The target is a DUF4479 domain-containing protein: MYVFYNNKGIGDVLLIPLKSIDHAKFTYETYNDVVKIIDNETKEVIGYNLFQASSYFSTLENGKLKLDEQLLEELQGIFKKNDVEGTLDIDLSPKFIVGHVIDIAPHENADKLRVCQVDVGTEKLQIVCGAPNVDKDQKVVVAKIGAIMPSGLEIKPSNLRGVDSFGMICSQKELGLPNAPKEKGIYVLPQDTKTGKEFAV

The starting binder is a nanobody, numbered sequentially along its chain: QVQLQESGGGLVQSGGSLRLSCAASRNDLALIWMGWYRQAPGNQRELVASIIGAGITNYVDSVKGRFTISRDIAENTVYLQMNSLNPEDTAVYYCKGHFLTRTGLYEYWGKGTQVTVSS

Predicted complex (target, then binder):
């Protein structure tokens, strides 16, 4: 998950986007320099703007900044100083994980889909996959629910022709890797890749 | 006053590509959301792609996988890359931006740019 700063392009504001929204109906609540952005239909927080951001950080570079545990702790302190109640409820657990395909079955309602059981170390996930090269015992890259793909797409629970899917098995193209194959297919990792490790995106 | 200026429309053959740009006239307001809409003759204006902040995107099903929305924060510009165009994509394309200050939420529309896809 990333935050964004560019004092040339948007002024002295840190953009903290949290969730996708498929409509343009949102509202805001202002807390001194912090503005909370709320989906007006669901009442969910979809992001924050931190104004006068340079006054809160000793160094602040233009660009895309990874929201890690250190930055989240800094933001929580900044939010407290601005009277924002509660904690930032941001799940920083890794969302791109090395998975092991432990079982694969045909999809009852779609000839080109497979229903995969994927071990991601901490849990087993059912994931529906349409890639022609998915197979049992592969090491793969799993985007868990809540992952933001390099394209900006948020991974959500889905139902594919009557079967629930709780993640995505990624291709090199979807991961934004250089020299990704043009052919449709998932990224198959070396067999000695450790299941449950974070995949850096 | 914020002005949104679309560019990059035109005539293209089916299967072709176009890239639309939407540039904002001010850099002192935080653009928090931008959407690309399109309106074909006789139809209502519809949202086709959106971006919140600088990284979280959403698409309607009819353009998913073909269109890509992106934002260049330094240039204060939002783009729509349109690939694999077909005649049903023919429309006037509008950008809409939402800008947020500490005390106000403002929305502006661009004037639109024509995209025509020939068979």
């Amino acid at each position: 998950m990333y935050v964004f700063y560019n004092n040339k392009g948007i002024g002295d504001v840190l953009l903290i986007p949290l969730k996708s929204i498929d409509h343009a109906k949102f509202t805001y609540e202002t807390y001194n320099d912090v503005v909370k952005i709320i989906d007006n239909e669901t009442k969910e927080v979809i992001g924050y703007n931190l104004f006068q951001a340079s006054s809160y950080f000793s160094t602040l570079e233009n660009g895309k900044l990874k929201l890690d545990e250190q930055l989240l702790e800094e933001l929580q302190g900044i939010f407290k100083k601005n009277d924002v109640e509660g904690t930032l409820d941001i799940d920083l657990s890794p969302k791109f994980i090395v998975g092991h395909v432990i079982d694969i079955a045909p999809h009852e309602n779609a000839d080109k889909l497979r229903v995969c059981q994927v071990d991601v170390g901490t849990e087993k996930l059912q994931i529906v996959c349409g890639a022609p090269n998915v197979d049992k015992d592969q090491k793969v890259v799993v985007a868990k629910i809540g992952a933001i793909m390099p394209s900006g797409l948020e991974i959500k629970p889905s139902n594919l022709r009557g079967v629930d899917s709780f993640g995505m098995i990624c291709s090199q193209k979807e991961l934004g890797l250089p020299n990704a194959p043009k052919e449709k297919g998932i990224y198959v990792l070396p067999q000695d890749t450790k299941t449950g490790k974070e995949f850096a995106v | 006053q914020v002005q949104l200026q679309e560019s990059g429309g035109g005539l293209v053959q089916s299967g072709g590509s176009l890239r639309l740009s939407c540039a904002a006239s001010r850099n002192d307001l935080a653009l928090i959301w931008m959407g690309w809409y399109r309106q074909a003759p006789g139809n209502q204006r519809e949202l086709v792609a959106s971006i919140i902040g600088a990284g979280i995107t959403n698409y309607v099903d009819s353009v998913k996988g073909r269109f890509t929305i992106s934002r260049d924060i330094a240039e204060n510009t939002v783009y729509l890359q349109m690939n694999s165009l077909n005649p049903e994509d023919t429309a006037v394309y509008y950008c809409k931006g939402h800008f947020l200050t500490r005390t106000g939420l403002y929305e502006y529309w661009g004037k639109g740019t024509q995209v025509t896809v020939s068979s």

All structures and binding outcomes here are computed predictions, not measurements.

Is Arg102Trp, in the binder's CDR3, predicted to mature affinity?

Result: No, predicted affinity erodes sharply. Arg102 forms a salt bridge with target Asp33, hydrogen-bonds to Thr30 and the Asn32 backbone, and rests against Phe51. The variant cannot be placed reliably on the target, so its contacts are unknown, but losing the positive charge beside Asp33 is a plausible cause. The starting design stays.

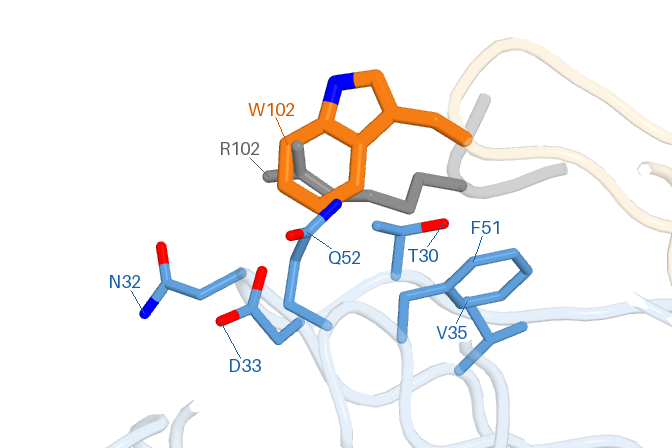
Arg102Trp, with the old side chain in gray, the new one in orange, and target residues including Thr30, Asp33 and Phe51 in blue. These views use one predicted model apiece and draw its polar contacts as dashes; the text follows the consensus of the predictions, so the two can differ.

What do Gly53Ala, Arg102Tyr and Leu105Phe together do to predicted affinity?

Result: They lower it greatly. In the starting binder, Gly53 of CDR2 grazes target Leu15 and Pro17, while Leu105 of CDR3 lies against target Phe26 and Tyr28. Again no dependable binding arrangement emerges. Tyrosine cannot replace arginine's salt bridge, though the other substitutions may share the blame. None is kept.

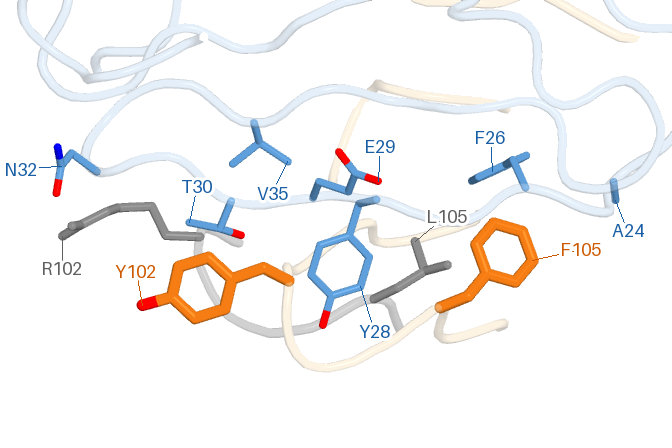
Arg102Tyr and Leu105Phe, overlaid on the earlier design's pose, near target Phe26, Tyr28, Thr30 and Asn32.

Do Ala54Ile, Ile56Thr and His98Phe hurt predicted binding?

Result: Yes, badly, and they are dropped. Binder Ala54 originally touches target Phe4, Ile56 covers the target's Pro17 to Ser20 stretch and Ile148, and His98 meets target Ala24 and Phe26. The variant's placement is too uncertain to read. Crowding at position 54 or lost nonpolar surface at 56 could contribute.

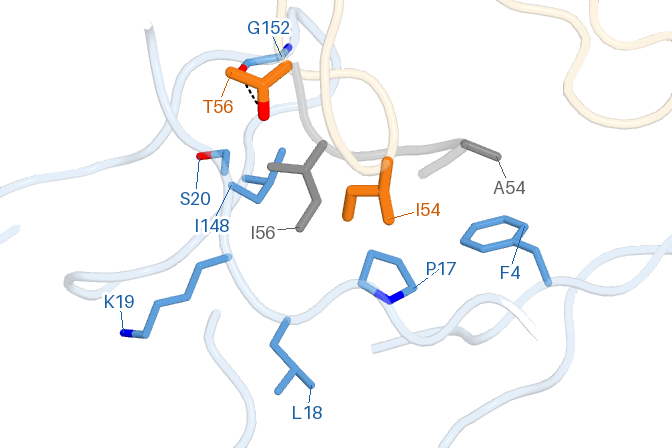
Ile56Thr and Ala54Ile near target Phe4, Pro17, Lys19 and Ile148.

True or false: compared with the starting design, Ile56Phe plus His98Ile changes predicted binding very little.

Result: False; predicted binding improves. In CDR2, Phe56 keeps isoleucine's contacts and also reaches target Glu154, perhaps because a broad ring covers this patch more fully. In CDR3, Ile98 offers a nonpolar partner to the same target Ala24 and Phe26. Elsewhere, binder Asn76 gains a hydrogen bond to the target backbone and Ser50 loses one. The pair shares the credit, and this becomes the best design so far.

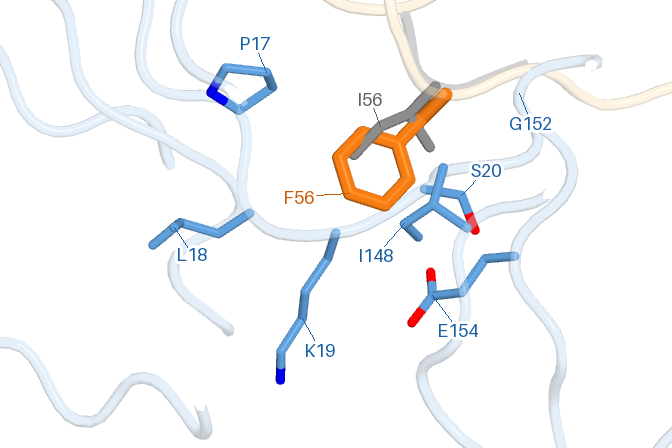
Ile56Phe beside target Pro17 to Ser20, Ile148 and Glu154.

Would Asn27Gln, Phe56His and Leu105Ile be expected to mature affinity?

Result: No, predicted affinity falls steeply. In CDR1, Asn27 hydrogen-bonds to the target backbone at Lys8, Ile10 and Gly11, a stretch that Gln27 only brushes. Binder His56 adds hydrogen bonds to the backbone of target Pro17 and Ser20 but loses Glu154, while Ile105 keeps leucine's partners. The new polar contacts apparently fail to offset the losses, and the variant is set aside.

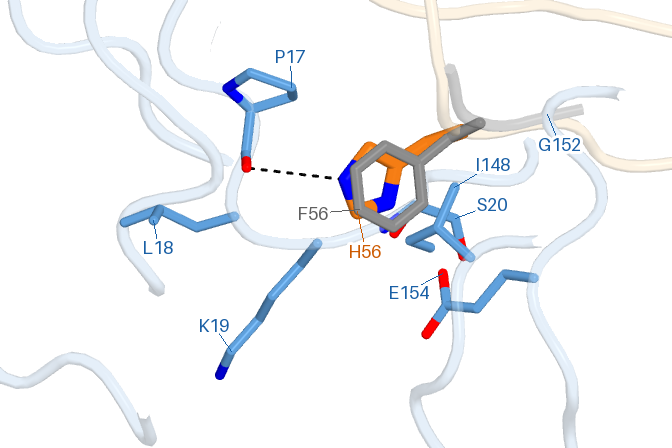
Phe56His with target Pro17, Ser20, Ile148 and Glu154.

What do Ile52Phe, Leu100Tyr and Leu105Gln do to the binder's predicted affinity?

Result: They raise it, and all are carried forward. In CDR2, Phe52 retains target Phe26 and Ile46 and adds Pro17 and Ile21, suggesting that the ring fills a hydrophobic space more completely. In CDR3, Tyr100 still meets target Tyr28, Val35 and Ile37, and Gln105 still meets target Phe26 and Tyr28. The gain comes despite lost hydrogen bonds at binder Asn27 and cannot be assigned to one substitution.

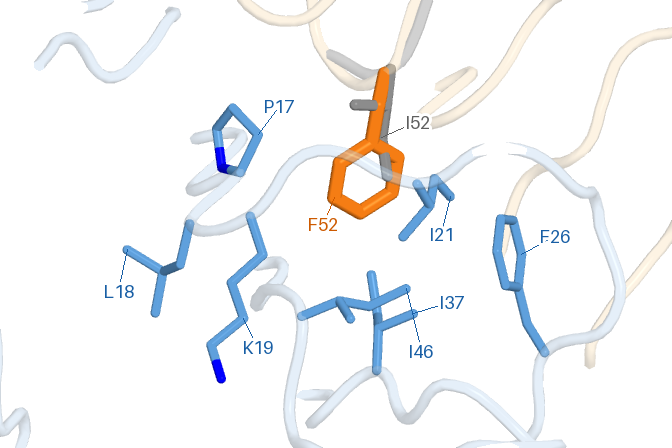
Ile52Phe among target Pro17, Ile21, Phe26 and Ile46.

Does Ile32Val, in CDR1, hurt modelled binding?

Result: No, it is essentially unchanged. Ile32 sits against target Leu15 and Ile37, which the shorter valine scarcely reaches. Meanwhile binder Asn27 recovers hydrogen bonds to target Lys8 and Gly11, possibly balancing the loss. The binder keeps Ile32.

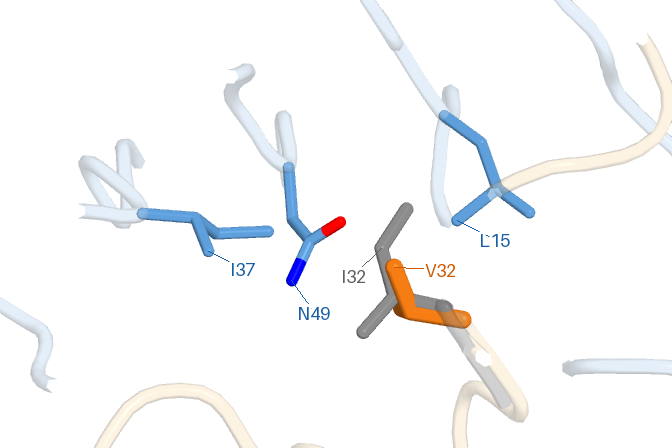
Ile32Val near target Leu15, Ile37 and Asn49.

True or false: compared with the best design so far, Ala54Gly changes predicted binding very little.

Result: True. Removing this CDR2 methyl group leaves only a glancing contact with target Phe4, while binder Asn58 gains a hydrogen bond to the backbone of target Ile21. The methyl seems dispensable, but removing it brings no clear advantage, so Ala54 stays.

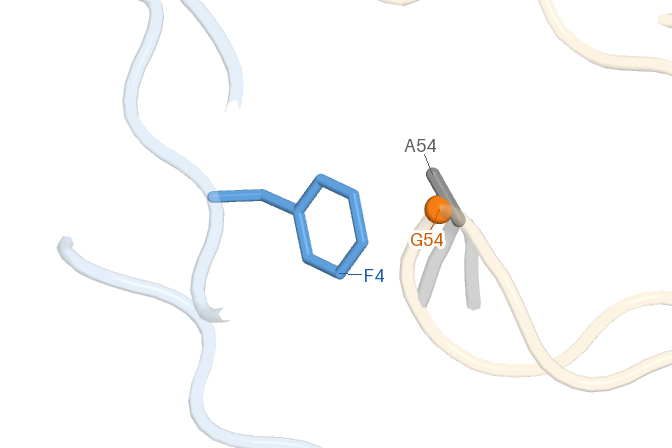
Ala54Gly beside target Phe4.

Does Gly55Val count as affinity-maturing in the predictions?

Result: Yes, predicted affinity rises. Gly55 in CDR2 makes only faint contact with the target, whereas valine settles against target Phe4 and Pro17. A small, branched hydrocarbon probably suits the space beside these nonpolar rings. Although binder Gln105 loses touch with target Phe26, Val55 joins the best design so far.

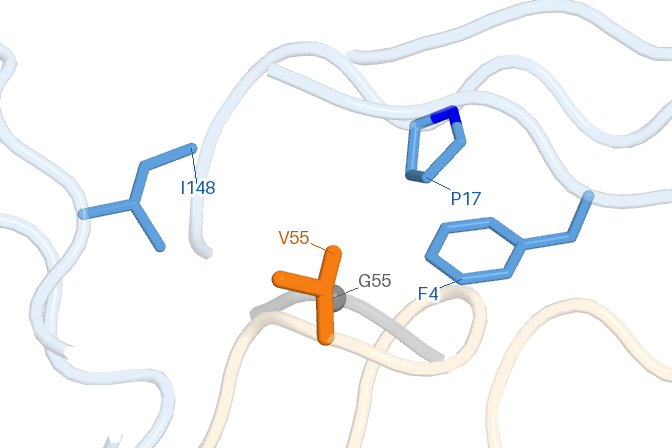
Gly55Val with target Phe4, Pro17 and Ile148.

What do Ala30Val and Thr57Ala do to computed affinity?

Result: Nothing meaningful; it holds steady. In CDR1, Val30 keeps target Val13 and adds Phe51. In CDR2, Ala57 gives up threonine's hydrogen bond to the backbone of target Ser151 but preserves the backbone pairing with Gly152, which needs no side chain. Gains and losses may cancel, and this variant is not adopted.

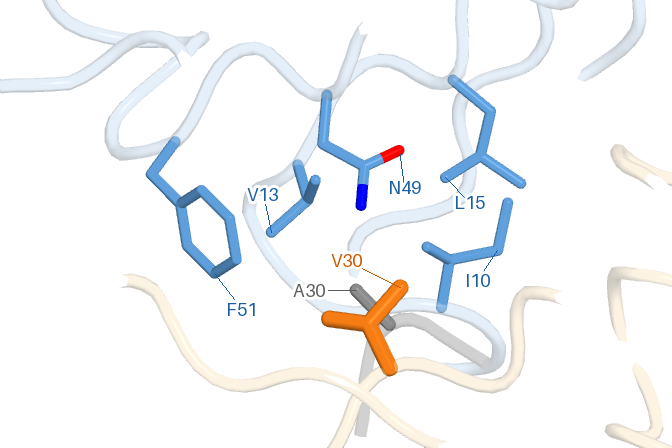
Ala30Val near target Val13, Leu15 and Phe51.

Do Ser50Phe, Phe52Gln and Gly53Asn, all in CDR2, hurt predicted binding?

Result: Yes, they do. Binder Phe50 reaches target Asp22 and His23, and Asn53 leans on target Pro17. Binder Gln52 hydrogen-bonds to the backbone of target Lys19 and Ile21 but abandons Pro17, Phe26 and Ile46. Trading hydrophobic packing for bonds that water could also supply may be the cost, though the substitutions are not separated. All are discarded.

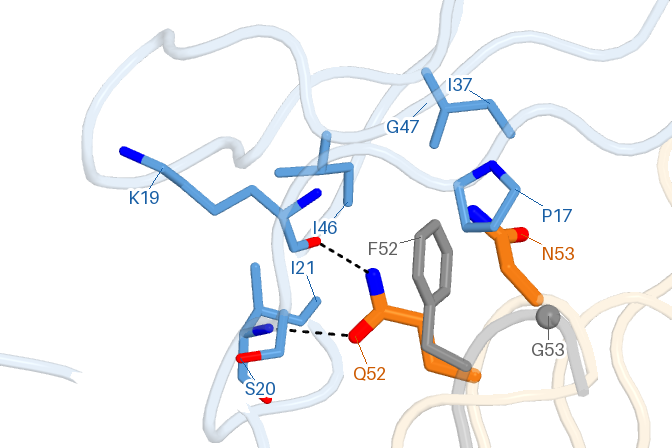
Phe52Gln and Gly53Asn among target Pro17, Lys19, Ile21 and Ile46.

True or false: Trp33Met makes little difference to the predicted binding of the best design so far.

Result: False; predicted binding deteriorates severely. Trp33 in CDR1 spans target Ala24 and Phe26, while methionine holds only Phe26. Binder Ile98 also loses target Ala24, and Ile32 loses target Leu15. The wide, rigid indole probably supports this area in a way that a flexible chain cannot. Trp33 remains.

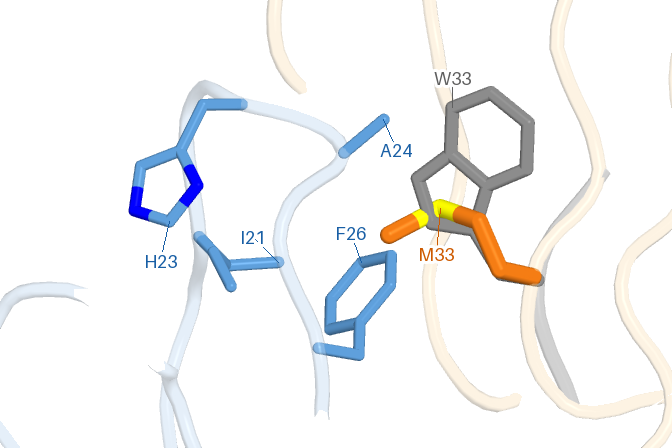
Trp33Met beside target Ile21, His23, Ala24 and Phe26.

Is Asp28Ile expected to mature affinity?

Result: No, it erodes predicted affinity, so Asp28 stays. Either side chain at this CDR1 position only skims the target around Ile10 and Gly11, and binder Phe52 even gains contact with target Ile37. The contacts do not explain the decline.

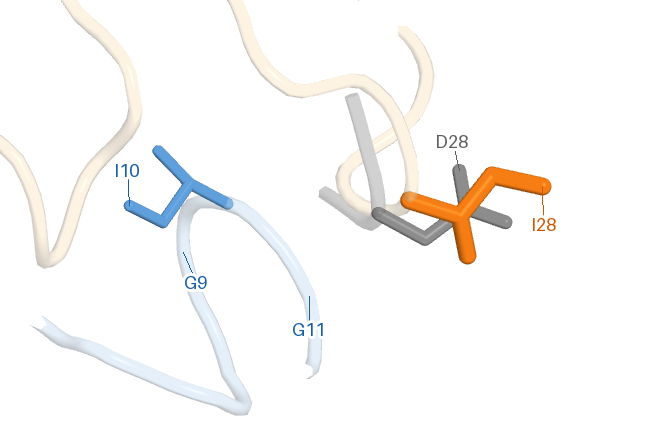
Asp28Ile near target Gly9, Ile10 and Gly11.

What happens to predicted affinity with Asn27Gln, Val55His and Arg102Val?

Result: It drops. Binder Gln27 slips away from target Gly9, and His55 keeps target Phe4 while exchanging Pro17 for Met1, Tyr2 and Ile148. Binder Val102 retains the backbone hydrogen bond to target Thr30 and the contact with Phe51, but has no charge to pair with Asp33. This fits the other Arg102 replacements, although any of these substitutions could contribute. None is retained.

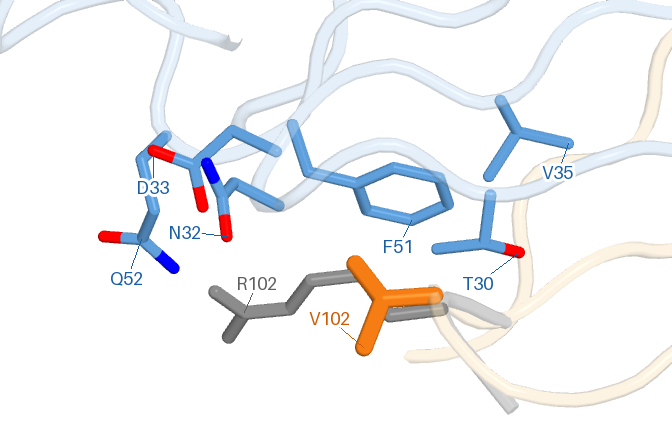
Arg102Val with target Thr30, Asp33 and Phe51.

Do Leu31Phe and Gly53Thr harm modelled binding?

Result: Yes, they weaken it. Position 31 in CDR1 hardly contacts target Leu15 before or after. Binder Thr53 presses on target Phe4, Leu15 and Pro17, while its neighbour Val55 shifts from target Pro17 to Ile148. The branched threonine may disturb existing packing, or Phe31 may unsettle its own loop. The best design so far stands.

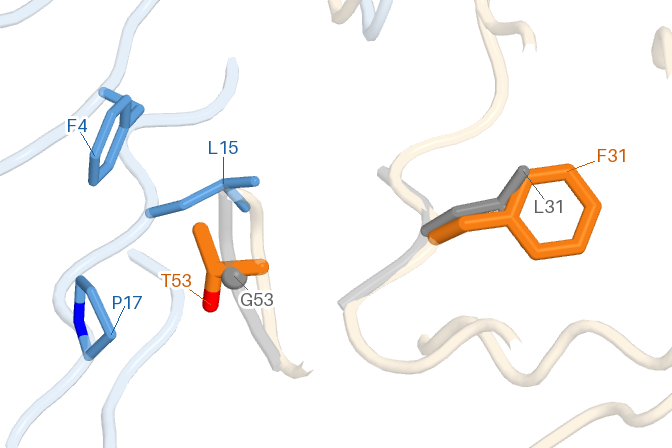
Gly53Thr and Leu31Phe near target Phe4, Leu15 and Pro17.

True or false: Ile98Tyr leaves predicted binding close to that of the best design so far.

Result: False; predicted binding worsens. The CDR3 tyrosine keeps target Ala24 and Phe26 and adds a hydrogen bond to the Ala24 backbone. However, binder Phe52 trades target Phe26 for Ile37, and Tyr100 trades target Val35 for Phe26. The larger ring may rearrange nearby packing at a cost greater than the new bond is worth. Ile98 is kept.

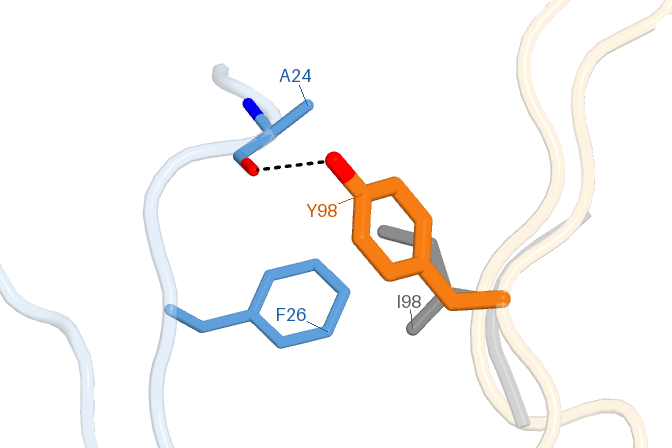
Ile98Tyr beside target Ala24 and Phe26.

Would Ala30Val, Gly53Ser and Thr57Ala together be predicted to mature affinity?

Result: Yes, predicted affinity improves, and all are adopted. Binder Val30 again adds target Phe51, Ala57 keeps its backbone bond with target Gly152, and Ser53 now rests on target Pro17. Binder Ile32 also moves from target Leu15 and Ile37 to Phe26 and Tyr28. Since Ala30Val with Thr57Ala is neutral on the same parent, Gly53Ser makes the difference in this combination. Serine may be just large enough to reach Pro17 without displacing binder Val55.

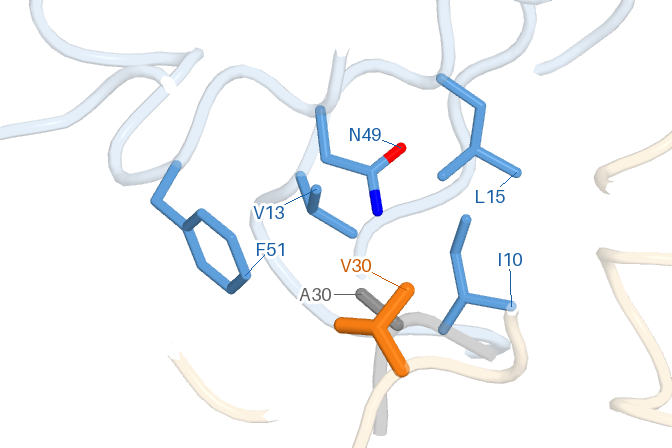
Ala30Val among target Ile10, Val13, Asn49 and Phe51.

What does Phe52Leu do to predicted affinity?

Result: It lowers it drastically. Binder Phe52 lies among target Ile21, Phe26, Ile37 and Ile46, of which leucine retains only Ile21 and Ile46. Hydrophobicity alone appears insufficient here, and the ring's size and flat shape probably matter. Phe52 stays.

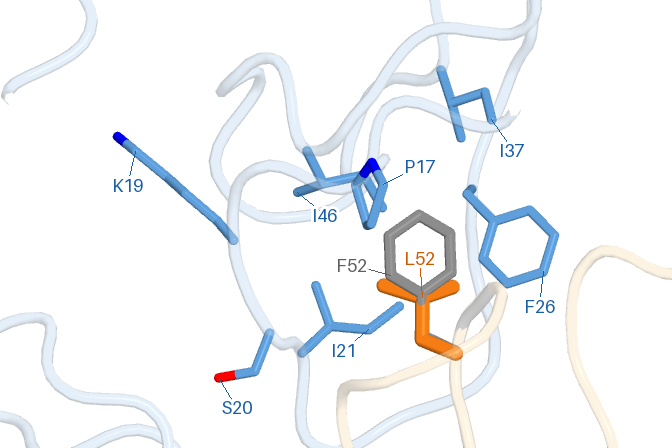
Phe52Leu with target Ile21, Phe26, Ile37 and Ile46.

The best design overall carries Ala30Val, Ile52Phe, Gly53Ser, Gly55Val, Ile56Phe, Thr57Ala, His98Ile, Leu100Tyr and Leu105Gln. It is predicted to bind far better than the starting nanobody, and its interface is modelled with confidence.

Its sequence is: QVQLQESGGGLVQSGGSLRLSCAASRNDLVLIWMGWYRQAPGNQRELVASIFSAVFANYVDSVKGRFTISRDIAENTVYLQMNSLNPEDTAVYYCKGIFYTRTGQYEYWGKGTQVTVSS

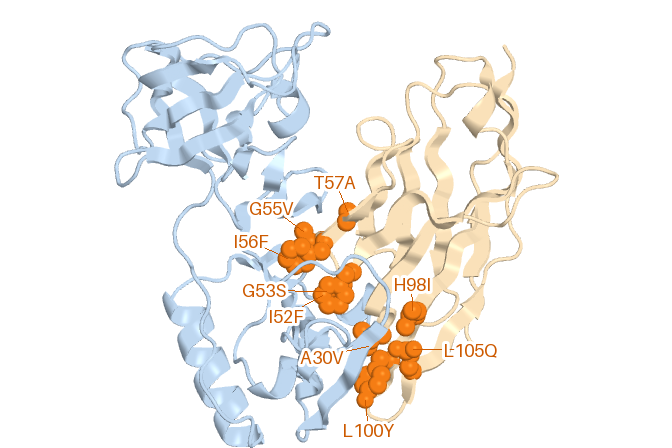
The whole final complex, with the target in pale blue, the binder in pale orange and the side chains that differ from the start as orange spheres.

Against this target, the predictions favor a binder built around aromatic packing and a well-placed positive charge. Single substitutions give the clearest support to Trp33 over target Ala24 and Phe26, Phe52 among target Ile21, Phe26, Ile37 and Ile46, and Arg102 beside target Asp33. They also favor compact hydrophobic side chains nearby: Val55 against target Phe4 and Pro17, and isoleucine over tyrosine at binder position 98. A small serine at 53 helps alongside Val30 and Ala57. Binder Phe56, along the target's Pro17 to Ser20 stretch, and Tyr100 and Gln105, by target Tyr28, are supported only as parts of combinations.

The predictions argue against shrinking the binder's rings at 33 and 52, removing the charge at 102, or replacing Asp28 with isoleucine. Variants with glutamine at 27, a polar residue at 56, or alanine, asparagine or threonine at 53 also fare poorly, though always in company with other substitutions. Extra hydrogen bonds are not favored where they come at the expense of established hydrophobic packing.